Researcher: The target is a SEC-C motif-containing protein from Actinomycetes, possibly a single domain of it: MHRGEETAETAVRLMRSRFSAFAVEDEAYLLATWHPATRPERIGFDDGTRWTRLEVVRTEGGGPEDDRGLVEFRAHYLAGTEPGEMHEVSRFVRHDGRWVYVRGKVS

The starting nanobody, numbered sequentially along its chain, is: QVQLVESGGGLVQVGGSLRLSCVVSGSISDLDYTGWYRQAPGKRREMVADIKADGSTNYAGSVKGRFTISRDNAKKTSYLQMNNVKPEDTGVYYCRLGLMYSYWGQGTQVTVSS

Backbone model:
């Protein structure tokens, strides 16, 4: 890892890092990068889901100079042995200088 | 802010039926993905049924043909109709809103008596 800088420079980099955190069940990271107004009390990893692949479809805003961004993605998972896929448009904002996840719309 | 409250649990005899409800409140516009999960003592929480934004449904093999998930967006409520219940259906039933970025209810106990 590099010079100890771990904050995402863009919304899409935050989305990718959060997907990895879901895959390894890093609750502290997920809660720390979640906007306080929408943050759940707990993540609930004991649901039988294993996240396997992230496909970013598109982004709007979310660049280094932006303070809002959208990331549209498909995420692939295993529910037990059964493959599944979800599609979401996630909203991100800068909160206290850092990108955080706000909420998403699943389709 | 977003709260999920399950109800309708309780004691039911083998072969009987029970209907669970999950009312979603707070700052949410749509019930996109909703799911029902259950957890028996000493076991992992497992998916029972879900319903996606487009209305498509999915069921665990152990409940297929016996349980039905449905949704009423006007009431922001998800339902799980449990028919022909078996002892192995005993557990705490949780409602879930969303998949990756999800909210969970506190659960409602279902006990199937023989």

Modeller: All the structures and binding effects here are computed, and none is measured.

Researcher: What does Met100Phe do in the nanobody's CDR3?

Modeller: The modelled interface deteriorates. Met100 sits in a hydrophobic pocket formed by the target's Phe19, Phe22, Trp51, Phe73 and Met86. Phenylalanine keeps these contacts and reaches target Met15, which the binder's Tyr101 stops touching. The rigid ring may be too bulky here.

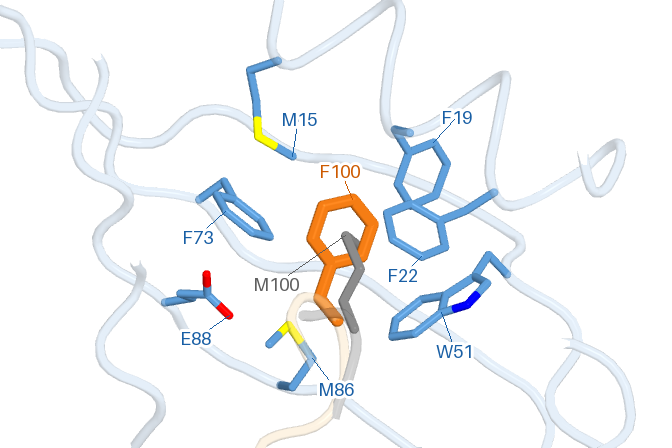
Met100Phe near target Phe19, Phe22 and Trp51, with the old side chain gray, the new one orange and target residues blue. These views use one predicted model apiece and draw its polar contacts as dashes; the text counts only contacts that most of the models share.

Researcher: And Leu99Ser, next door?

Modeller: It is predicted to be harmless, with no real gain. Leucine rests against target Tyr77 and Met86. Serine gives up Tyr77 but hydrogen-bonds to target Glu88, perhaps offsetting the lost packing. We keep leucine.

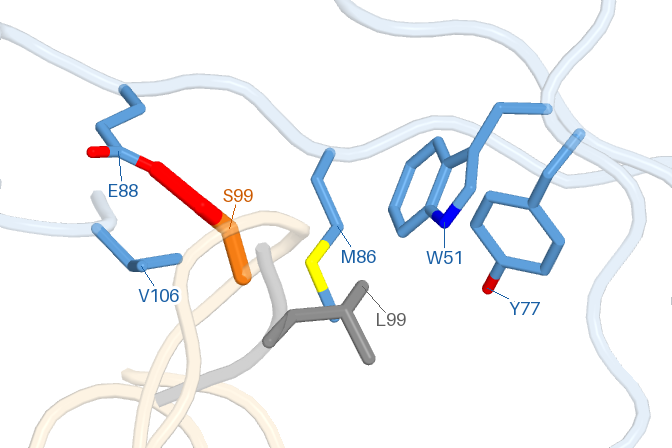
Leu99Ser with target Tyr77, Met86 and Glu88.

Researcher: What about Asp32Asn/Met100Phe?

Modeller: Computed binding goes down. In CDR1, Asp32 touches target Val106 and hydrogen-bonds to its backbone. Asparagine bonds to the backbone of target Gly104 instead and leans on Lys105, while Phe100 gains target Met15 but loses Phe73. Met100Phe is already unfavorable alone, so the asparagine's effect is unclear.

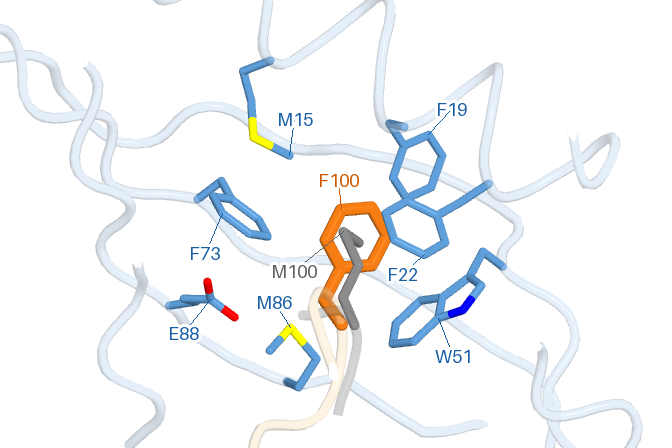
Met100Phe among target Met15, Phe19, Phe22 and Phe73.

Researcher: How does Ser27Arg/Asp32Glu fare, both in CDR1?

Modeller: The modelled interaction gets weaker. Originally, Ser27 makes a backbone hydrogen bond with target Arg103, and Asp32 holds Val106. The mutant has no reliable placement. Arginine might repel Arg103, or glutamate might be too long, but the effects cannot be separated.

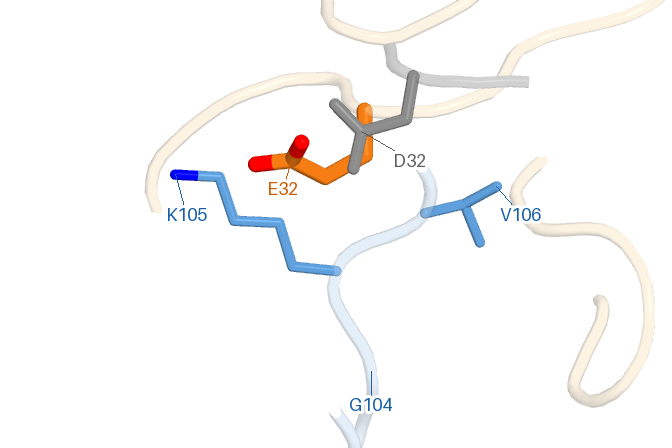
Asp32Glu beside target Gly104, Lys105 and Val106.

Researcher: What happens with Arg96Tyr, at the base of CDR3?

Modeller: Computed binding drops sharply, and the docking becomes uncertain. Arg96 forms a salt bridge with Asp47 in an acidic target loop. Tyrosine has no positive charge to offer, which probably explains the loss.

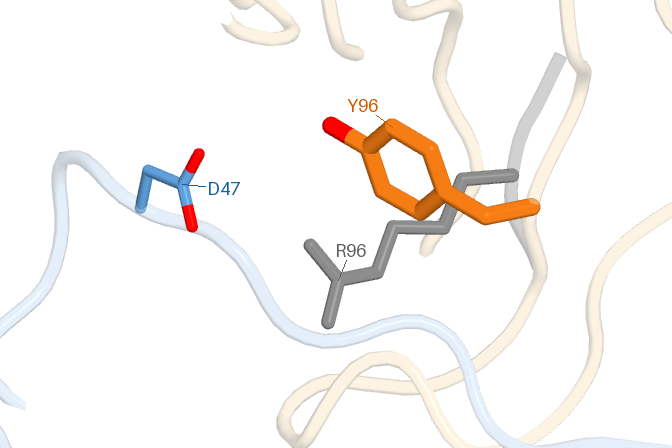
Arg96Tyr with target Asp47.

Researcher: And Tyr103Ile, toward the other end of CDR3?

Modeller: The modelled interface is about as good as before. Tyrosine lies against target Pro40 and hydrogen-bonds to the backbone of Thr38. Isoleucine loses that bond but touches target Trp34 as well as Pro40, and the binder gains backbone bonds elsewhere, to target Arg39 and Arg103. These may compensate. Tyrosine stays.

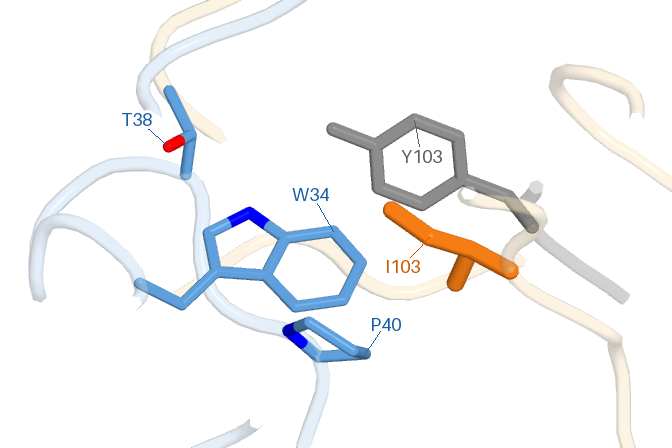
Tyr103Ile with target Trp34, Thr38 and Pro40.

Researcher: What comes of Lys52Trp/Met100Arg?

Modeller: The pair is predicted to be very harmful, leaving no dependable binding mode. Lys52, in CDR2, only grazes target Glu85, whereas Met100 fills the hydrophobic pocket. Burying arginine's charge there is the likelier problem, though tryptophan may contribute.

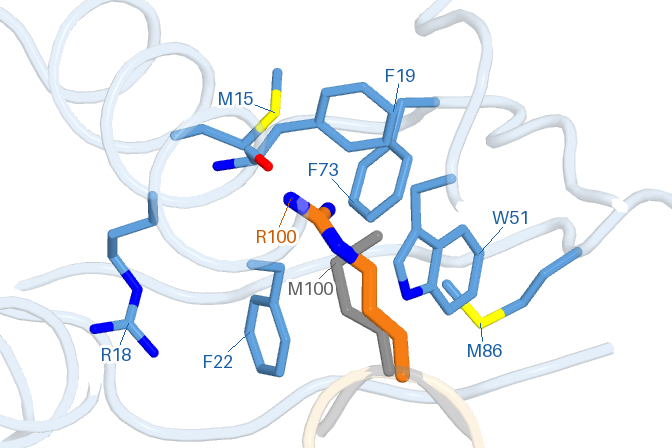
Met100Arg among target Phe19, Phe22, Trp51 and Phe73.

Researcher: And Met100Leu?

Modeller: The modelled interface improves, and this mutant becomes the working design. Leucine touches the same target residues as methionine: Phe19, Phe22, Trp51, Phe73 and Met86. The binder's Leu99 even loses target Tyr77, so extra contacts are not the explanation. Leucine may fit more snugly, with less flexibility to give up on binding.

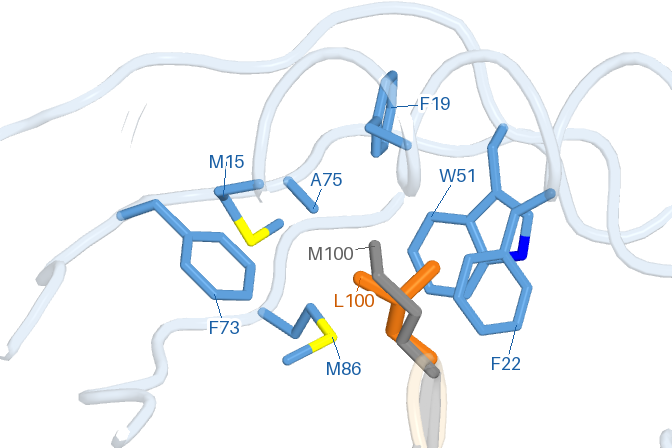
Leu100 replacing Met100 among target Phe19, Phe22, Trp51, Phe73 and Met86.

Researcher: From there, what does Leu100Lys do?

Modeller: The modelled interaction gets much weaker, and the nanobody has no convincing position. Lysine would put a charge among the aromatic rings that surround leucine, where shedding its water is probably too costly. That fits the earlier arginine mutant.

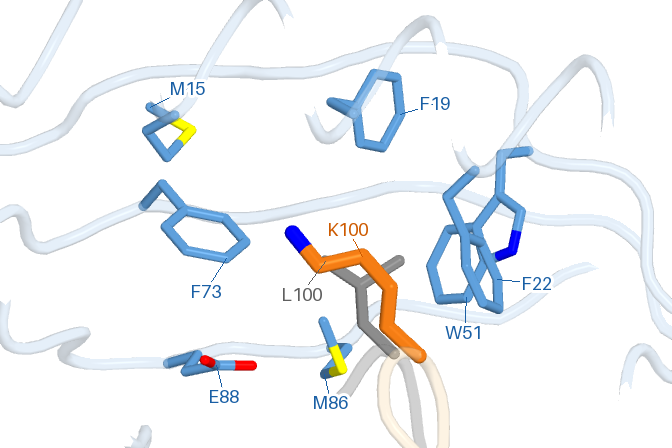
Leu100Lys with target Phe19, Phe22, Trp51 and Phe73.

Researcher: How about Ser102Phe, also in CDR3?

Modeller: It is predicted to be harmful. Serine just brushes target Pro40. Phenylalanine reaches target Phe22, Ile43 and Gly44, and the binder's Trp104 gains a hydrogen bond to the Gly44 backbone. These added contacts do not explain the decline.

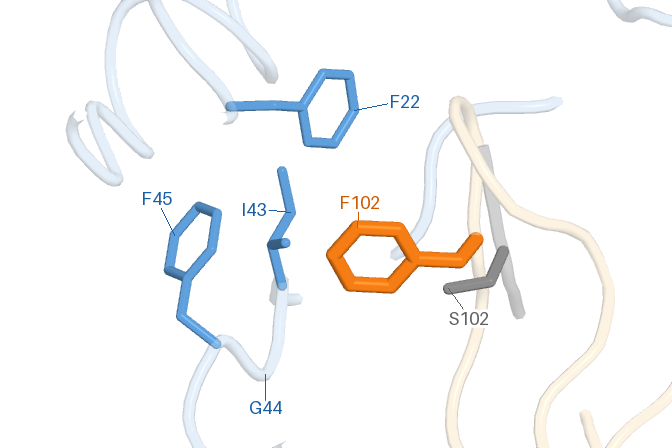
Ser102Phe near target Phe22, Ile43 and Gly44.

Researcher: What about Tyr101Leu in the same loop?

Modeller: Computed binding falls. In the working design, the binder's Tyr101 touches target Met15, Arg18, Phe22, Trp34, Phe73 and the target's own Tyr101, and hydrogen-bonds to Arg18. Leucine retains only Phe22, Trp34 and target Tyr101. Its shape may suit this partly polar site poorly.

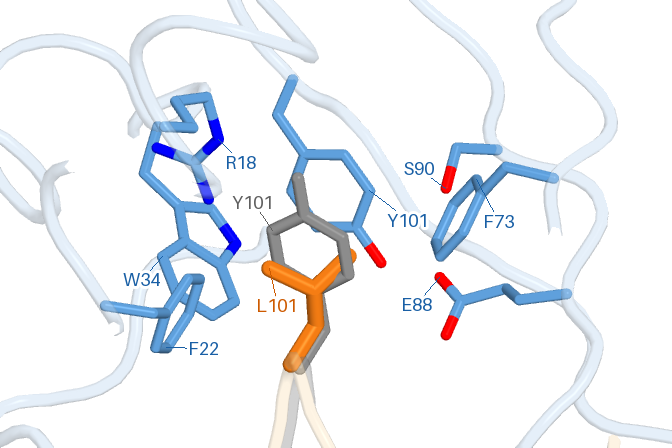
Tyr101Leu with target Arg18, Phe22, Trp34 and Tyr101.

Researcher: And Tyr101Thr?

Modeller: The modelled interaction is essentially unchanged. Threonine keeps the same reduced packing as leucine, but hydrogen-bonds to target Glu88 and Tyr101, which may make up for losing Arg18. The large ring appears dispensable, though the working design keeps it.

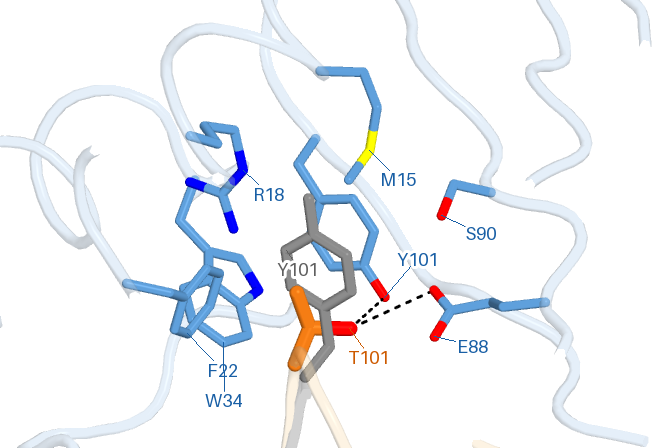
Tyr101Thr with target Phe22, Trp34, Glu88 and Tyr101.

Researcher: What does Tyr101Val give?

Modeller: Computed binding goes up, and valine enters the working design. Like leucine, it loses tyrosine's bond to Arg18 and touches target Phe22, Trp34 and Tyr101, so those contacts cannot explain the difference. Its smaller size may let the loop settle differently. The binder's Arg96 switches its salt bridge from target Asp47 to Asp46, its Tyr103 reaches target Trp34, and its Trp104 leaves Asp47 and bonds to the backbone of Gly44.

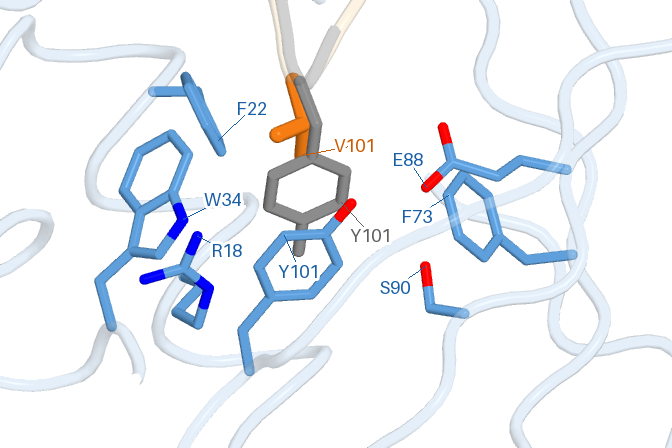
Tyr101Val with target Phe22, Trp34 and Tyr101.

Researcher: How does Asp30Leu/Leu99Val compare with that?

Modeller: The modelled interface deteriorates badly, with no trustworthy arrangement to inspect. Asp30 in CDR1, initially salt-bridged to target Lys105, by now scarcely touches it, and Leu99 rests on target Met86. Those modest contacts do not account for so large a loss, and neither change is isolated.

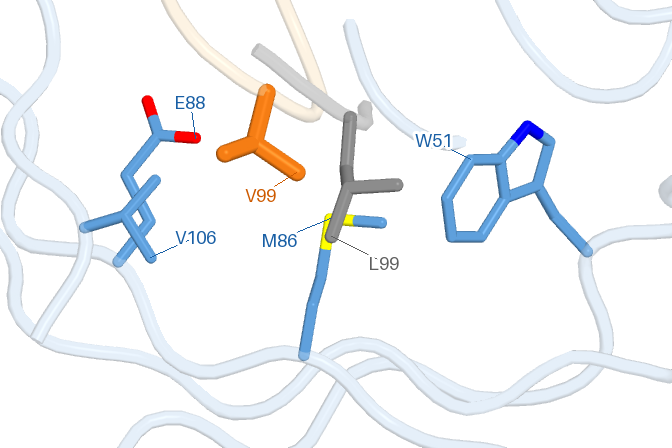
Leu99Val near target Trp51, Met86 and Val106.

Researcher: And Leu99Ile alone?

Modeller: That change is predicted to be harmless. Isoleucine keeps target Met86 and adds Trp51 and Val106, without a net benefit, so leucine remains. Together with the serine mutant, this suggests a fairly tolerant position.

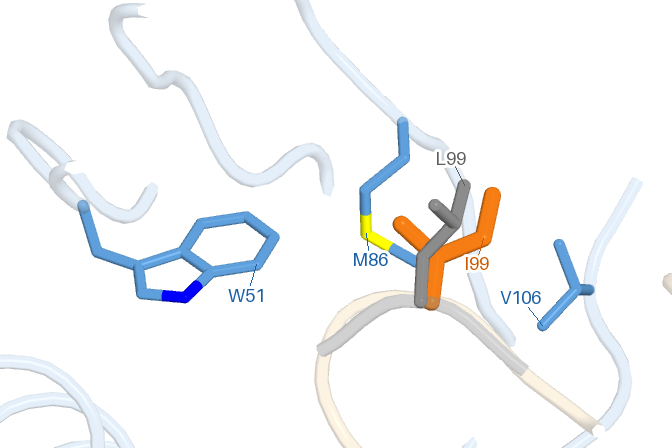
Leu99Ile with target Trp51, Met86 and Val106.

Researcher: Back in CDR1, what does Asp32Met do?

Modeller: Computed binding goes down steeply. Methionine still touches target Val106, but aspartate's hydrogen bond to that backbone is gone. An exposed backbone probably prefers a short polar partner, and aspartate's charge may also suit the nearby target Lys105.

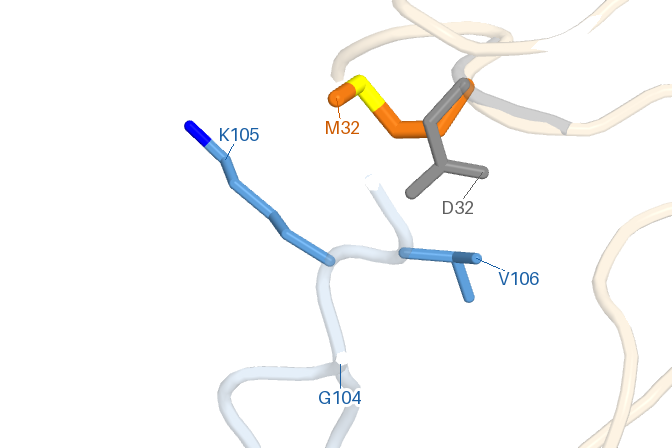
Asp32Met beside target Gly104, Lys105 and Val106.

Researcher: And Asp32Ile?

Modeller: It is predicted to be severely harmful, and the complex cannot be placed with confidence. Isoleucine's side chain cannot hydrogen-bond to the target's Val106 backbone either, which supports the idea that hydrophobic contact is no substitute here.

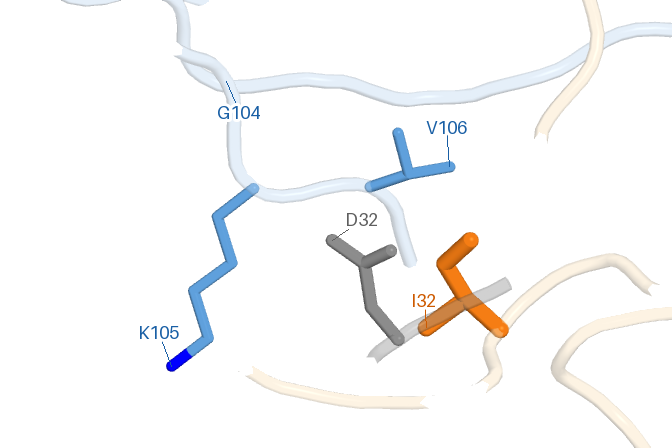
Asp32Ile near target Lys105 and Val106.

Researcher: What about Asp32Leu/Leu99Pro?

Modeller: The modelled interaction becomes far weaker, with no well-defined pose. Leucine removes the polar group facing target Val106, while proline replaces the residue on target Met86 and could distort CDR3. The other hydrophobic changes at 32 suggest leucine could be enough, but proline's share is unknown.

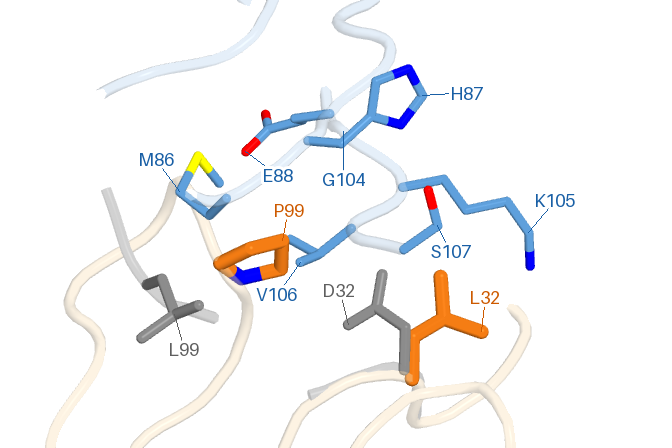
Asp32Leu/Leu99Pro laid onto the earlier design's pose, near target Met86, Glu88, Lys105 and Val106.

Researcher: And Thr34Val/Val101Asn?

Modeller: The modelled interface improves greatly, making this the working design. Asparagine keeps valine's packing against target Phe22, Trp34 and Tyr101 and adds hydrogen bonds to Arg18 and Glu88. An amide can both accept and donate, which suits those oppositely charged neighbors. The binder's Ser27 also regains its backbone bond with target Arg103. Binder residue 34, in CDR1, has no stable target contact before or after, but could influence the loop's shape, so neither change can take sole credit.

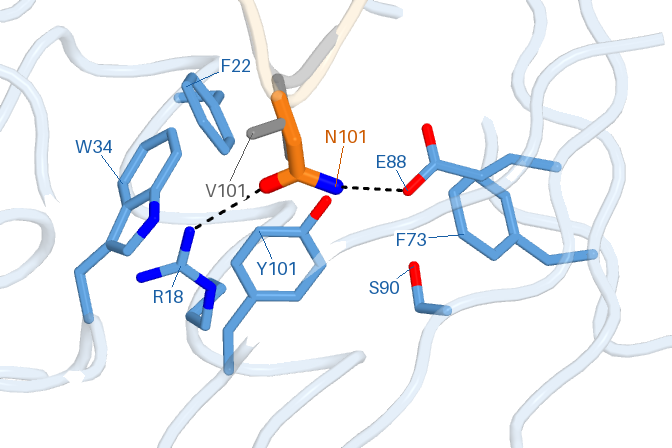
Val101Asn with target Arg18, Phe22, Trp34, Glu88 and Tyr101.

Researcher: Which design is best overall?

Modeller: That one, carrying Thr34Val/Met100Leu/Tyr101Asn relative to the start. Its computed binding is far stronger than the starting nanobody's, and its interface is predicted with confidence. Its sequence is: QVQLVESGGGLVQVGGSLRLSCVVSGSISDLDYVGWYRQAPGKRREMVADIKADGSTNYAGSVKGRFTISRDNAKKTSYLQMNNVKPEDTGVYYCRLGLLNSYWGQGTQVTVSS

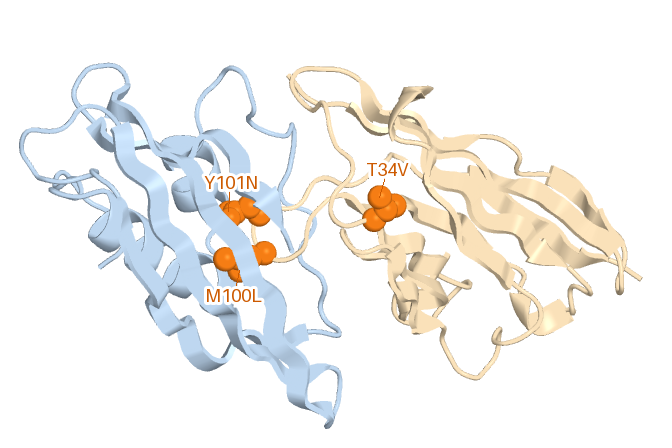
The whole final complex, with the target pale blue, the binder pale orange and the side chains that differ from the start as orange spheres.

Researcher: What does this target want from a binder?

Modeller: The predictions favor an interface centered on CDR3. Binder position 100 needs an aliphatic side chain, with leucine the best tried, for the pocket of target Phe19, Phe22, Trp51, Phe73 and Met86. Phenylalanine does worse there, and charged residues far worse. Position 101 favors a compact residue against target Phe22, Trp34 and Tyr101. Valine helps, and asparagine, alongside Val34, reaches target Arg18 and Glu88 in the best design.

Around that core, the predictions favor keeping Arg96 opposite the target's Asp46 and Asp47, and Asp32 beside target Val106, although its hydrogen bond is absent from the final model. Binder positions 99 and 103 allow some variation. Avoid hydrophobic replacements at 32, leucine at 101 and phenylalanine at 102, where touching more of the target still lowers computed binding.